# A nanobody against the toxin RelE

Our target is RelE from Rhodospirillales, the toxin of a toxin–antitoxin addiction module, though the sequence may cover only one domain. The site is a patch of beta strands, with a neighbouring loop and the start of a helix. Every structure and every statement about binding here comes from computation, not experiment.

The target sequence: MRVISKKKLRQFWEMQGRENSKTELEVWYDVTNKAQWQHFDDVKQSFGSRVDLAYGKTVFDVRNNKYRLICSIDYQRHGVLVLWIGTHKEYDELNKNKGKKLKEL

The starting nanobody: EVQLVESGGGLVQPGGSLRLSCAASGRTISDYIMGWFRQAPGQEREFVALILWSGRIKDYSDSAKGRFTISRDNAKNTVYLQMNSLKPEDTGVYFCAASEGGDDDWDYWGQGTQVTVSS

Here is the predicted structure of the unmutated complex.
Amino acid sequence: MRVISKKKLRQFWEMQGRENSKTELEVWYDVTNKAQWQHFDDVKQSFGSRVDLAYGKTVFDVRNNKYRLICSIDYQRHGVLVLWIGTHKEYDELNKNKGKKLKEL
Amino acid sequence: EVQLVESGGGLVQPGGSLRLSCAASGRTISDYIMGWFRQAPGQEREFVALILWSGRIKDYSDSAKGRFTISRDNAKNTVYLQMNSLKPEDTGVYFCAASEGGDDDWDYWGQGTQVTVSS
Repeated sequence: MRVISKKKLRQFWEMQGRENSKTELEVWYDVTNKAQWQHFDDVKQSFGSRVDLAYGKTVFDVRNNKYRLICSIDYQRHGVLVLWIGTHKEYDELNKNKGKKLKEL
Repeated sequence: EVQLVESGGGLVQPGGSLRLSCAASGRTISDYIMGWFRQAPGQEREFVALILWSGRIKDYSDSAKGRFTISRDNAKNTVYLQMNSLKPEDTGVYFCAASEGGDDDWDYWGQGTQVTVSS
């Protein structure tokens, strides 16, 4: 898959207090970049219980439930758009009020 | 080899709206990721919005979300930015860009169109 963009991952782990996300985001990038996902079941095969759907977006659990990565996936053109990265706590804020802010991503 | 020309900029009052157009030539934009960027005087160029190939998947900066809408018409080889609820902070030169390659590589840029939001 073509990841748009690795820069957004790098900007996140370069933030103070987020440095421990780097290794797991790089692993996520390597798996995703090499993958040829045709549908969500392929994503689920790659990431198992660490991936789910929410409001048409694909949500990844990174570093044992410490971080969330939210993407939109184009299965026809093999594109993965990184919409948002944050802590689990920040994700809970997005998902409040029936996902109001999460839907707006 | 794709050439991008922006239009639709101008002077608008706060709370007003503008629609920017980006006409592409030389190649069809159907194979390109398209984006809008802006640059205020004395500031670095900043991301505003992007849109993937089919037009279904989009992303926005925090400042653009809920006010701006990117769209594309591959048949007309054109990308649009609808800007609503404009603020003085939105003032700047707006650039259209196209990416055919790597993750952060914007390969082609337009010359820009000036947007001024002032009372």

We number sequentially along each chain, without an antibody scheme. At the start, the binder's CDR1 reaches the target's Arg77 and Ile4. CDR2 lies across the strands around target Asp74 and Leu81, and forms a salt bridge to Lys8. CDR3 meets the N-terminal stretch, from target Arg2 to Lys7. Each candidate is built on the best design so far, the incumbent, and compared with it.

## CDR2 around the target's Asp74

We begin with S54D in CDR2, and predicted affinity falls. The binder's Ser54 only grazes target Asp74, and with aspartate there the complex cannot be modelled reliably. Repulsion between two acids is a tempting explanation, but we have no pose to check it against. The starting design remains the incumbent.

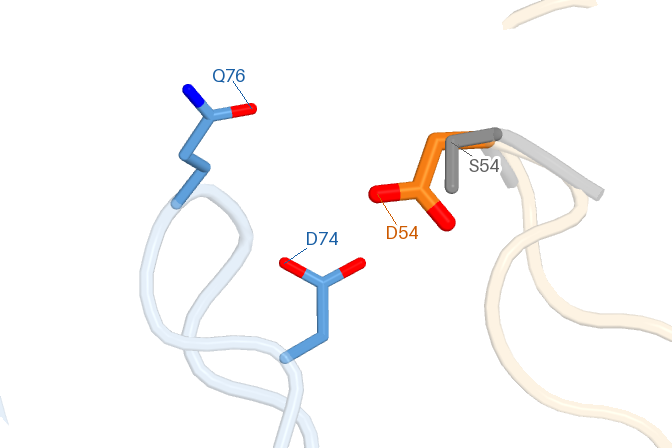
S54D is overlaid on the earlier pose near Asp74 and Gln76, with the old side chain gray, the new one orange and target residues blue. The close-ups each come from a single predicted structure, whose polar contacts are dashed; a bond that most other predictions lack is treated as absent in the text.

Next comes I57L, also in CDR2, and predicted affinity rises sharply. The binder's Ile57 rests on target Ser72, Asp74 and Leu81, while leucine keeps only the first two. Leu81 also trades partners, from binder Leu50 to Leu52. Further away, framework Lys65 gains a hydrogen bond to the backbone of target Glu104, binder Asp103 gains one to target Tyr29, and binder Gly101 loses its bond to target Arg2.

Leucine is the same size as isoleucine but branches one carbon further out, which may let the whole binder settle differently. This candidate becomes the incumbent.

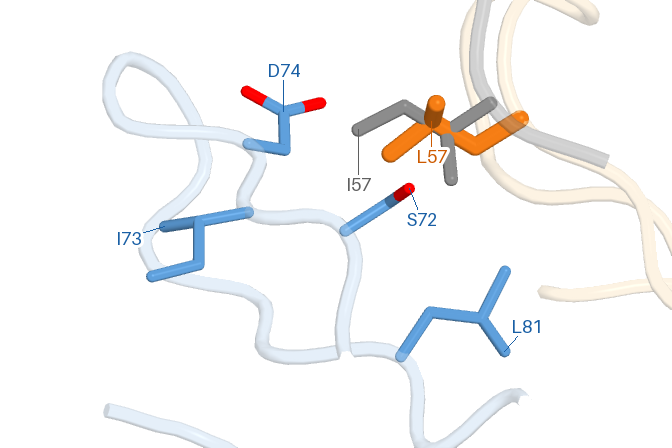
I57L is shown with target Ser72, Ile73, Asp74 and Leu81.

Now we make S54D again, on the Leu57 background. Predicted affinity rises. Where serine has no lasting contact, the binder's Asp54 sits close to target Asp74, like charge beside like charge, so the contacts do not explain the gain. What we do learn is that one substitution can have opposite effects depending on a nearby residue. Asp54 joins Leu57 in the incumbent.

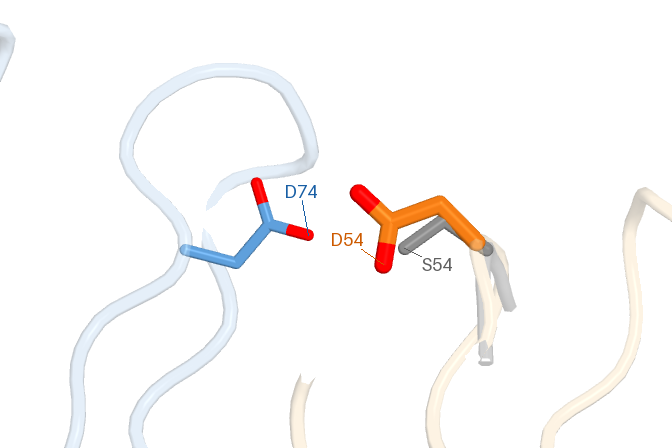
S54D is shown beside target Asp74.

## The strand surface and the target's Lys8

L57I/G102F/D104L combines a reversion in CDR2 with two substitutions in CDR3, and predicted affinity falls a long way. The binder's Ile57 adds contacts with target Ile73 and Leu81, Phe102 lies against Arg2 and Ile4, and Leu104 also reaches Ile4. But the binder gives up Asp104's hydrogen bonds to the backbone of target Lys6 and Lys7, along with the bond from Lys65.

The extra hydrophobic contact may not repay those polar losses, and the candidate also recreates the earlier pairing of Ile57 with Asp54. We cannot divide the blame, and the incumbent stands.

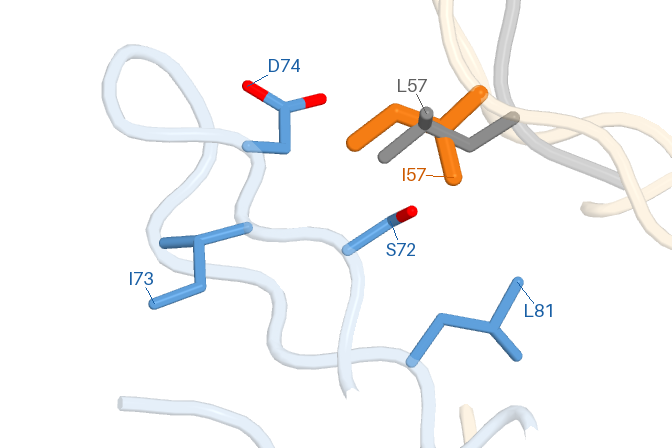
L57I is shown with target Ser72, Ile73, Asp74 and Leu81.

With L52A in CDR2, there is a large fall in predicted affinity. In the incumbent, the binder's Leu52 only brushes target Leu81. Alanine does pack there, but in a shifted pose, with binder Leu57 sliding off Ser72 and Asp74 onto Leu81. Leu52 may therefore matter more for holding the loop in shape than for its own contact. We keep it.

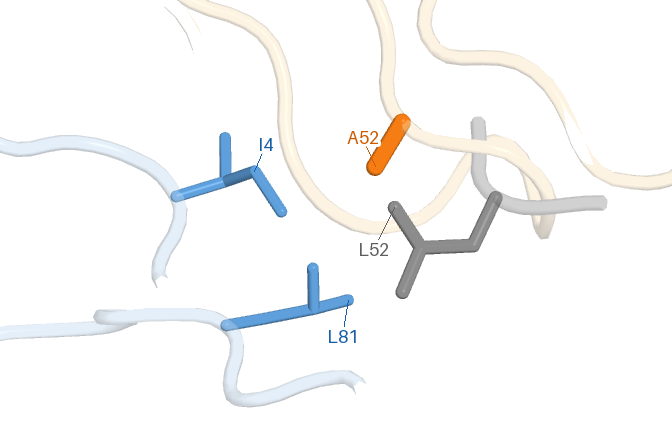
L52A is shown near target Ile4 and Leu81.

D59N, further along CDR2, makes predicted affinity fall steeply. The binder's Asp59 forms the salt bridge with target Lys8 and packs against Leu81 and Leu83. Asparagine keeps Leu81 and finds a hydrogen bond to the backbone of Val82, but loses Lys8 and Leu83. The two side chains are nearly the same shape, so charge is the likely difference. Asp59 stays.

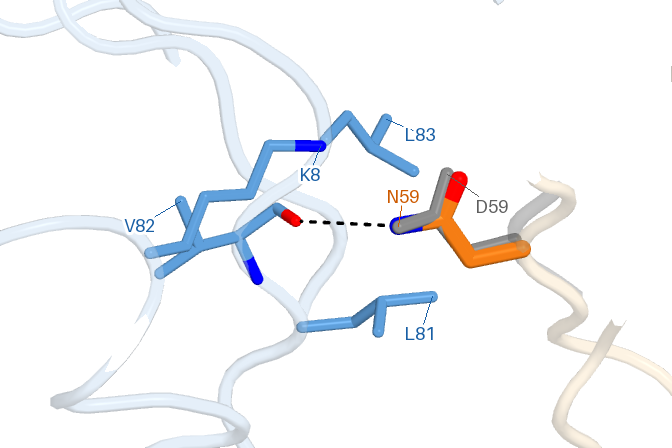
D59N is shown with target Lys8, Leu81, Val82 and Leu83.

For W53L/L57V/D59E, all in CDR2, predicted affinity falls heavily, and no dependable pose emerges. The binder loses the broad Trp53 ring that covers target Asp74, Arg77 and Gly79, shortens the side chain at 57, and lengthens the acid facing Lys8. Any of these could be responsible, so we cannot say that glutamate would fail alone. None is kept.

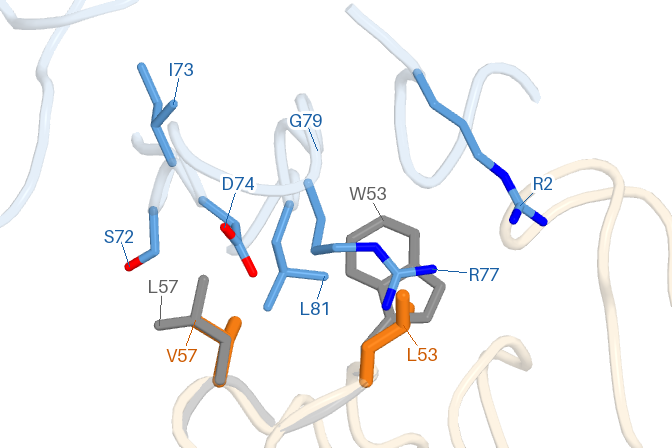
W53L and L57V are overlaid on the earlier pose, with target residues including Ser72, Asp74, Arg77 and Leu81.

We try L57F alone. Predicted affinity falls far below the incumbent's, and the binder's placement becomes uncertain. Its Leu57 fits against target Ser72 and Asp74, where a rigid ring may be too bulky. Leucine stays.

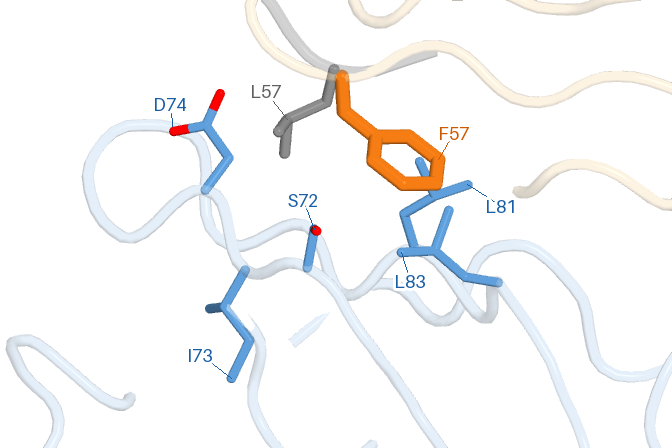
L57F is overlaid on the earlier pose, near target Ser72, Asp74 and Leu81.

L57W brings a steep fall in predicted affinity as well. The binder's tryptophan leaves target Ser72 and Asp74 for Ile4 and Leu81, and the pose moves. Binder Asp59 loses its salt bridge to Lys8, and Ser30 loses its backbone hydrogen bond to Arg77. The ring seems to find a hydrophobic home at the expense of anchors elsewhere, and we discard it.

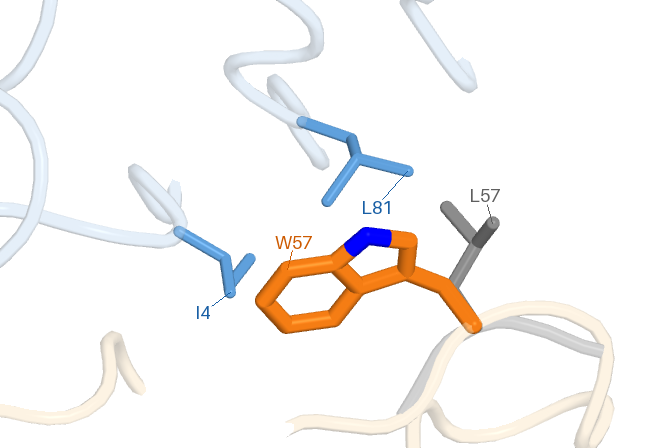
L57W is shown with target Ile4 and Leu81, the old binder overlaid on the new pose.

Then we make D54R, and predicted affinity falls sharply. On paper, arginine turns the binder's repulsion with target Asp74 into an attraction, yet no credible complex results. Its length, or the nearby target Arg77, might interfere, but that is conjecture. The incumbent keeps Asp54.

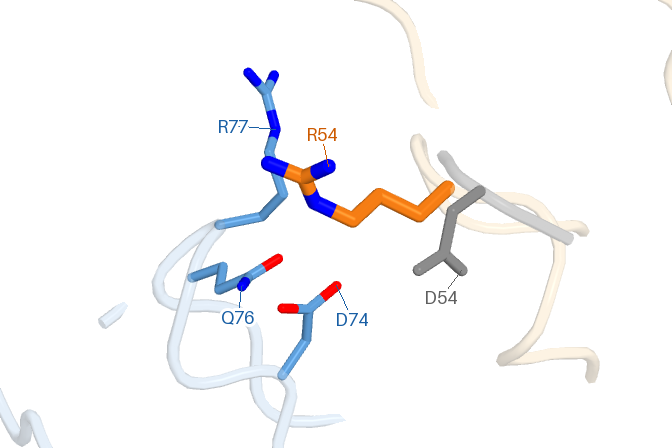
D54R is shown with target Asp74, Gln76 and Arg77.

With L57V/D59L/E100S, spanning CDR2 and CDR3, predicted affinity falls greatly and the pose is unresolved. The binder's Glu100 hardly meets target Arg2, whereas Leu57 and Asp59 both make steady contacts. Losing the charge opposite Lys8 is a plausible cause, though the three substitutions cannot be separated. The incumbent is unchanged.

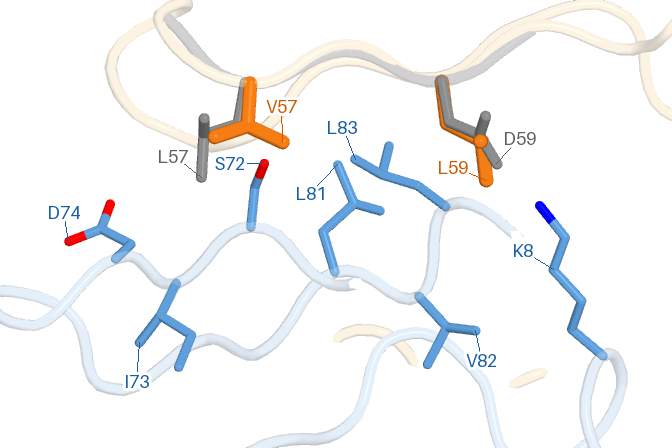
D59L and L57V are overlaid on the earlier pose, with target residues including Lys8, Ser72, Asp74 and Leu81.

Back at binder position 52, L52V gives a fall in predicted affinity, milder than with alanine. Valine packs against target Ile4 and Leu81, but again the binder shifts. Its Ser30 lets go of Arg77, Trp53 leaves Asp74, and Leu57 leaves Ser72. Both smaller side chains disturb the pose, which supports a structural role for Leu52, and we retain it.

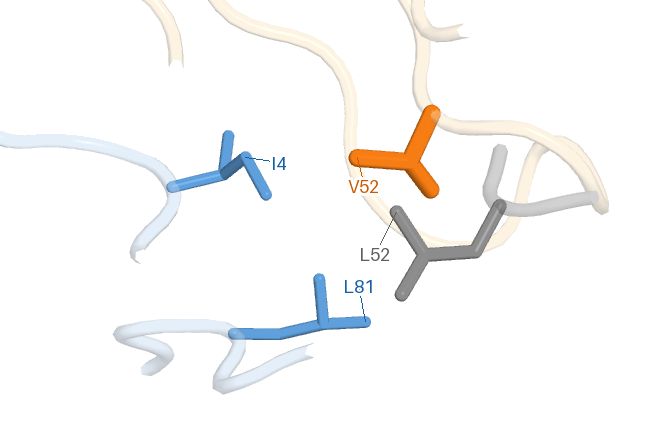
L52V is shown with target Ile4 and Leu81.

Predicted affinity falls a long way with D59Y, which yields no trustworthy pose. Tyrosine might seem suited to the target's Leu81 and Leu83, but it is much larger than the binder's aspartate and cannot form a salt bridge with Lys8. Asp59 remains.

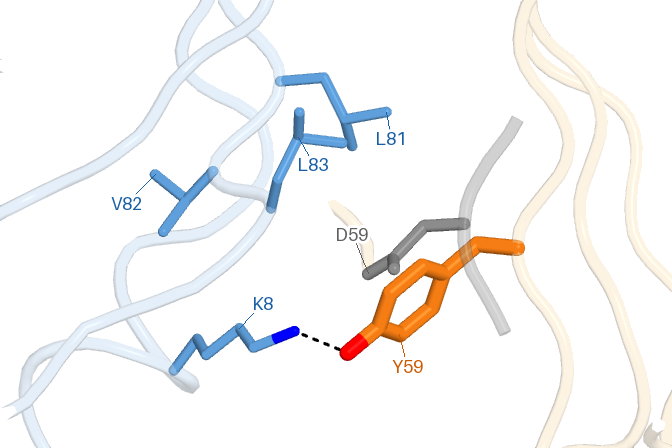
D59Y is shown with target Lys8, Leu81, Val82 and Leu83.

## The CDR2 turn and CDR3

Our next candidate is D54N, and the fall in predicted affinity is large. The binder's asparagine removes the like-charge pairing and makes only glancing contact with target Asp74. So on this background aspartate beats serine, arginine and asparagine, for a reason the contacts do not reveal. We carry it forward.

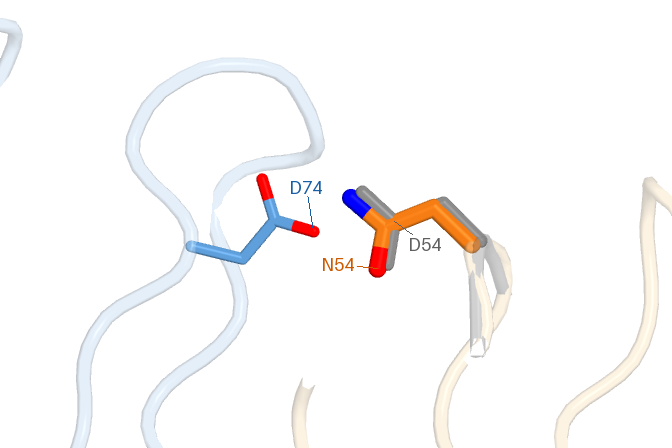
D54N is shown beside target Asp74.

G55P/E100M/G102Y changes one residue in CDR2 and two in CDR3. Predicted affinity rises. The binder's Glu100 and Gly102 scarcely reach target Arg2, but Met100 now makes a backbone hydrogen bond to it and Tyr102 packs against it. Aromatic rings are often good partners for arginine.

Binder Pro55, like the glycine before it, has no stable target contact, though it may stiffen the turn. Beside it, Asp54 gains a backbone hydrogen bond to target Asp74, while Trp53 exchanges Asp74 for Ile4. No single substitution can claim the gain, and all three enter the incumbent.

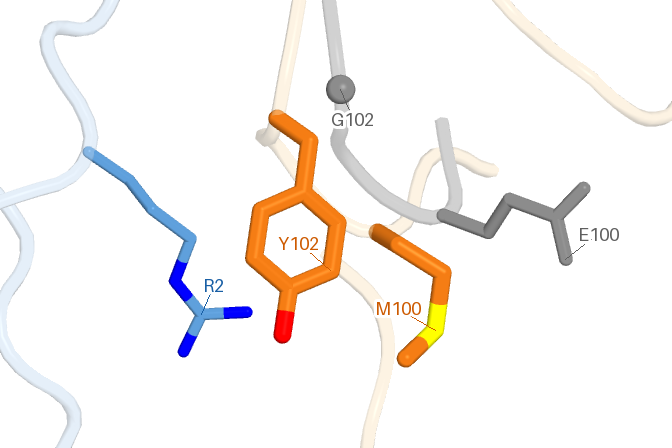
E100M and G102Y are shown with target Arg2.

S30G/L57F/D104S touches all three CDRs, and predicted affinity falls steeply, leaving no pose we can interpret. In the incumbent, the binder's Ser30 bonds through its backbone to target Arg77, Leu57 rests on Ser72 and Asp74, and Asp104 holds the backbone of Lys6 and Lys7. Phe57 is already costly alone, so this tells us little about the other two. None is adopted.

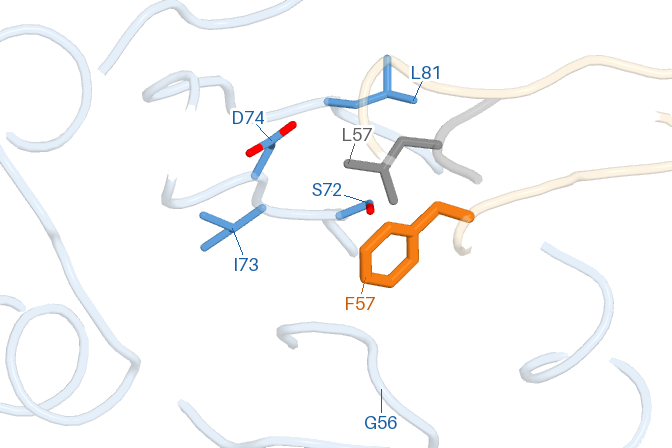
L57F is overlaid on the earlier pose, near target Ser72, Asp74 and Leu81.

## The whole interface

The best design carries S54D/G55P/I57L/E100M/G102Y. Its interface is modelled with confidence, and its predicted affinity is far above that of the start.

Its sequence: EVQLVESGGGLVQPGGSLRLSCAASGRTISDYIMGWFRQAPGQEREFVALILWDPRLKDYSDSAKGRFTISRDNAKNTVYLQMNSLKPEDTGVYFCAASMGYDDDWDYWGQGTQVTVSS

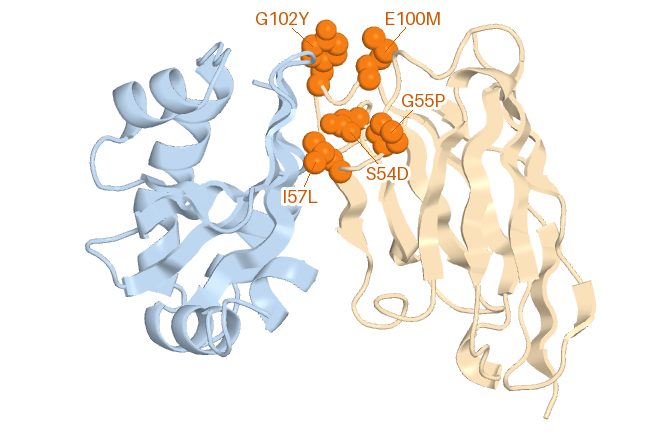
The final complex has the target in pale blue, the binder in pale orange and the side chains that differ from the start as orange spheres.

So what does this RelE want from a binder? The predictions put the clearest demands on CDR2. They favor leucine at binder position 57, against target Ser72 and Asp74, and leucine at 52, beside Leu81. They favor a small acid at 59 to pair with target Lys8, and aspartate at 54, provided Leu57 is present.

Around that core, binder Trp53 covers target Arg2, Ile4, Arg77 and Gly79, while Ile33 rests on Ile4. Binder Ser30 and Asp31 hold Arg77, Asp104 holds the backbone of Lys6 and Lys7, and Lys65 reaches the target's C-terminus. None of these positions is tested alone. Met100 and Tyr102, at target Arg2, are favored as a set with Pro55.

The predictions argue against aromatic rings or a return to isoleucine at 57, smaller side chains at 52, neutral ones at 59, and asparagine or arginine at 54. They also discourage adding hydrophobic contact at target Ile4 or Leu81 when it costs the binder its polar anchors.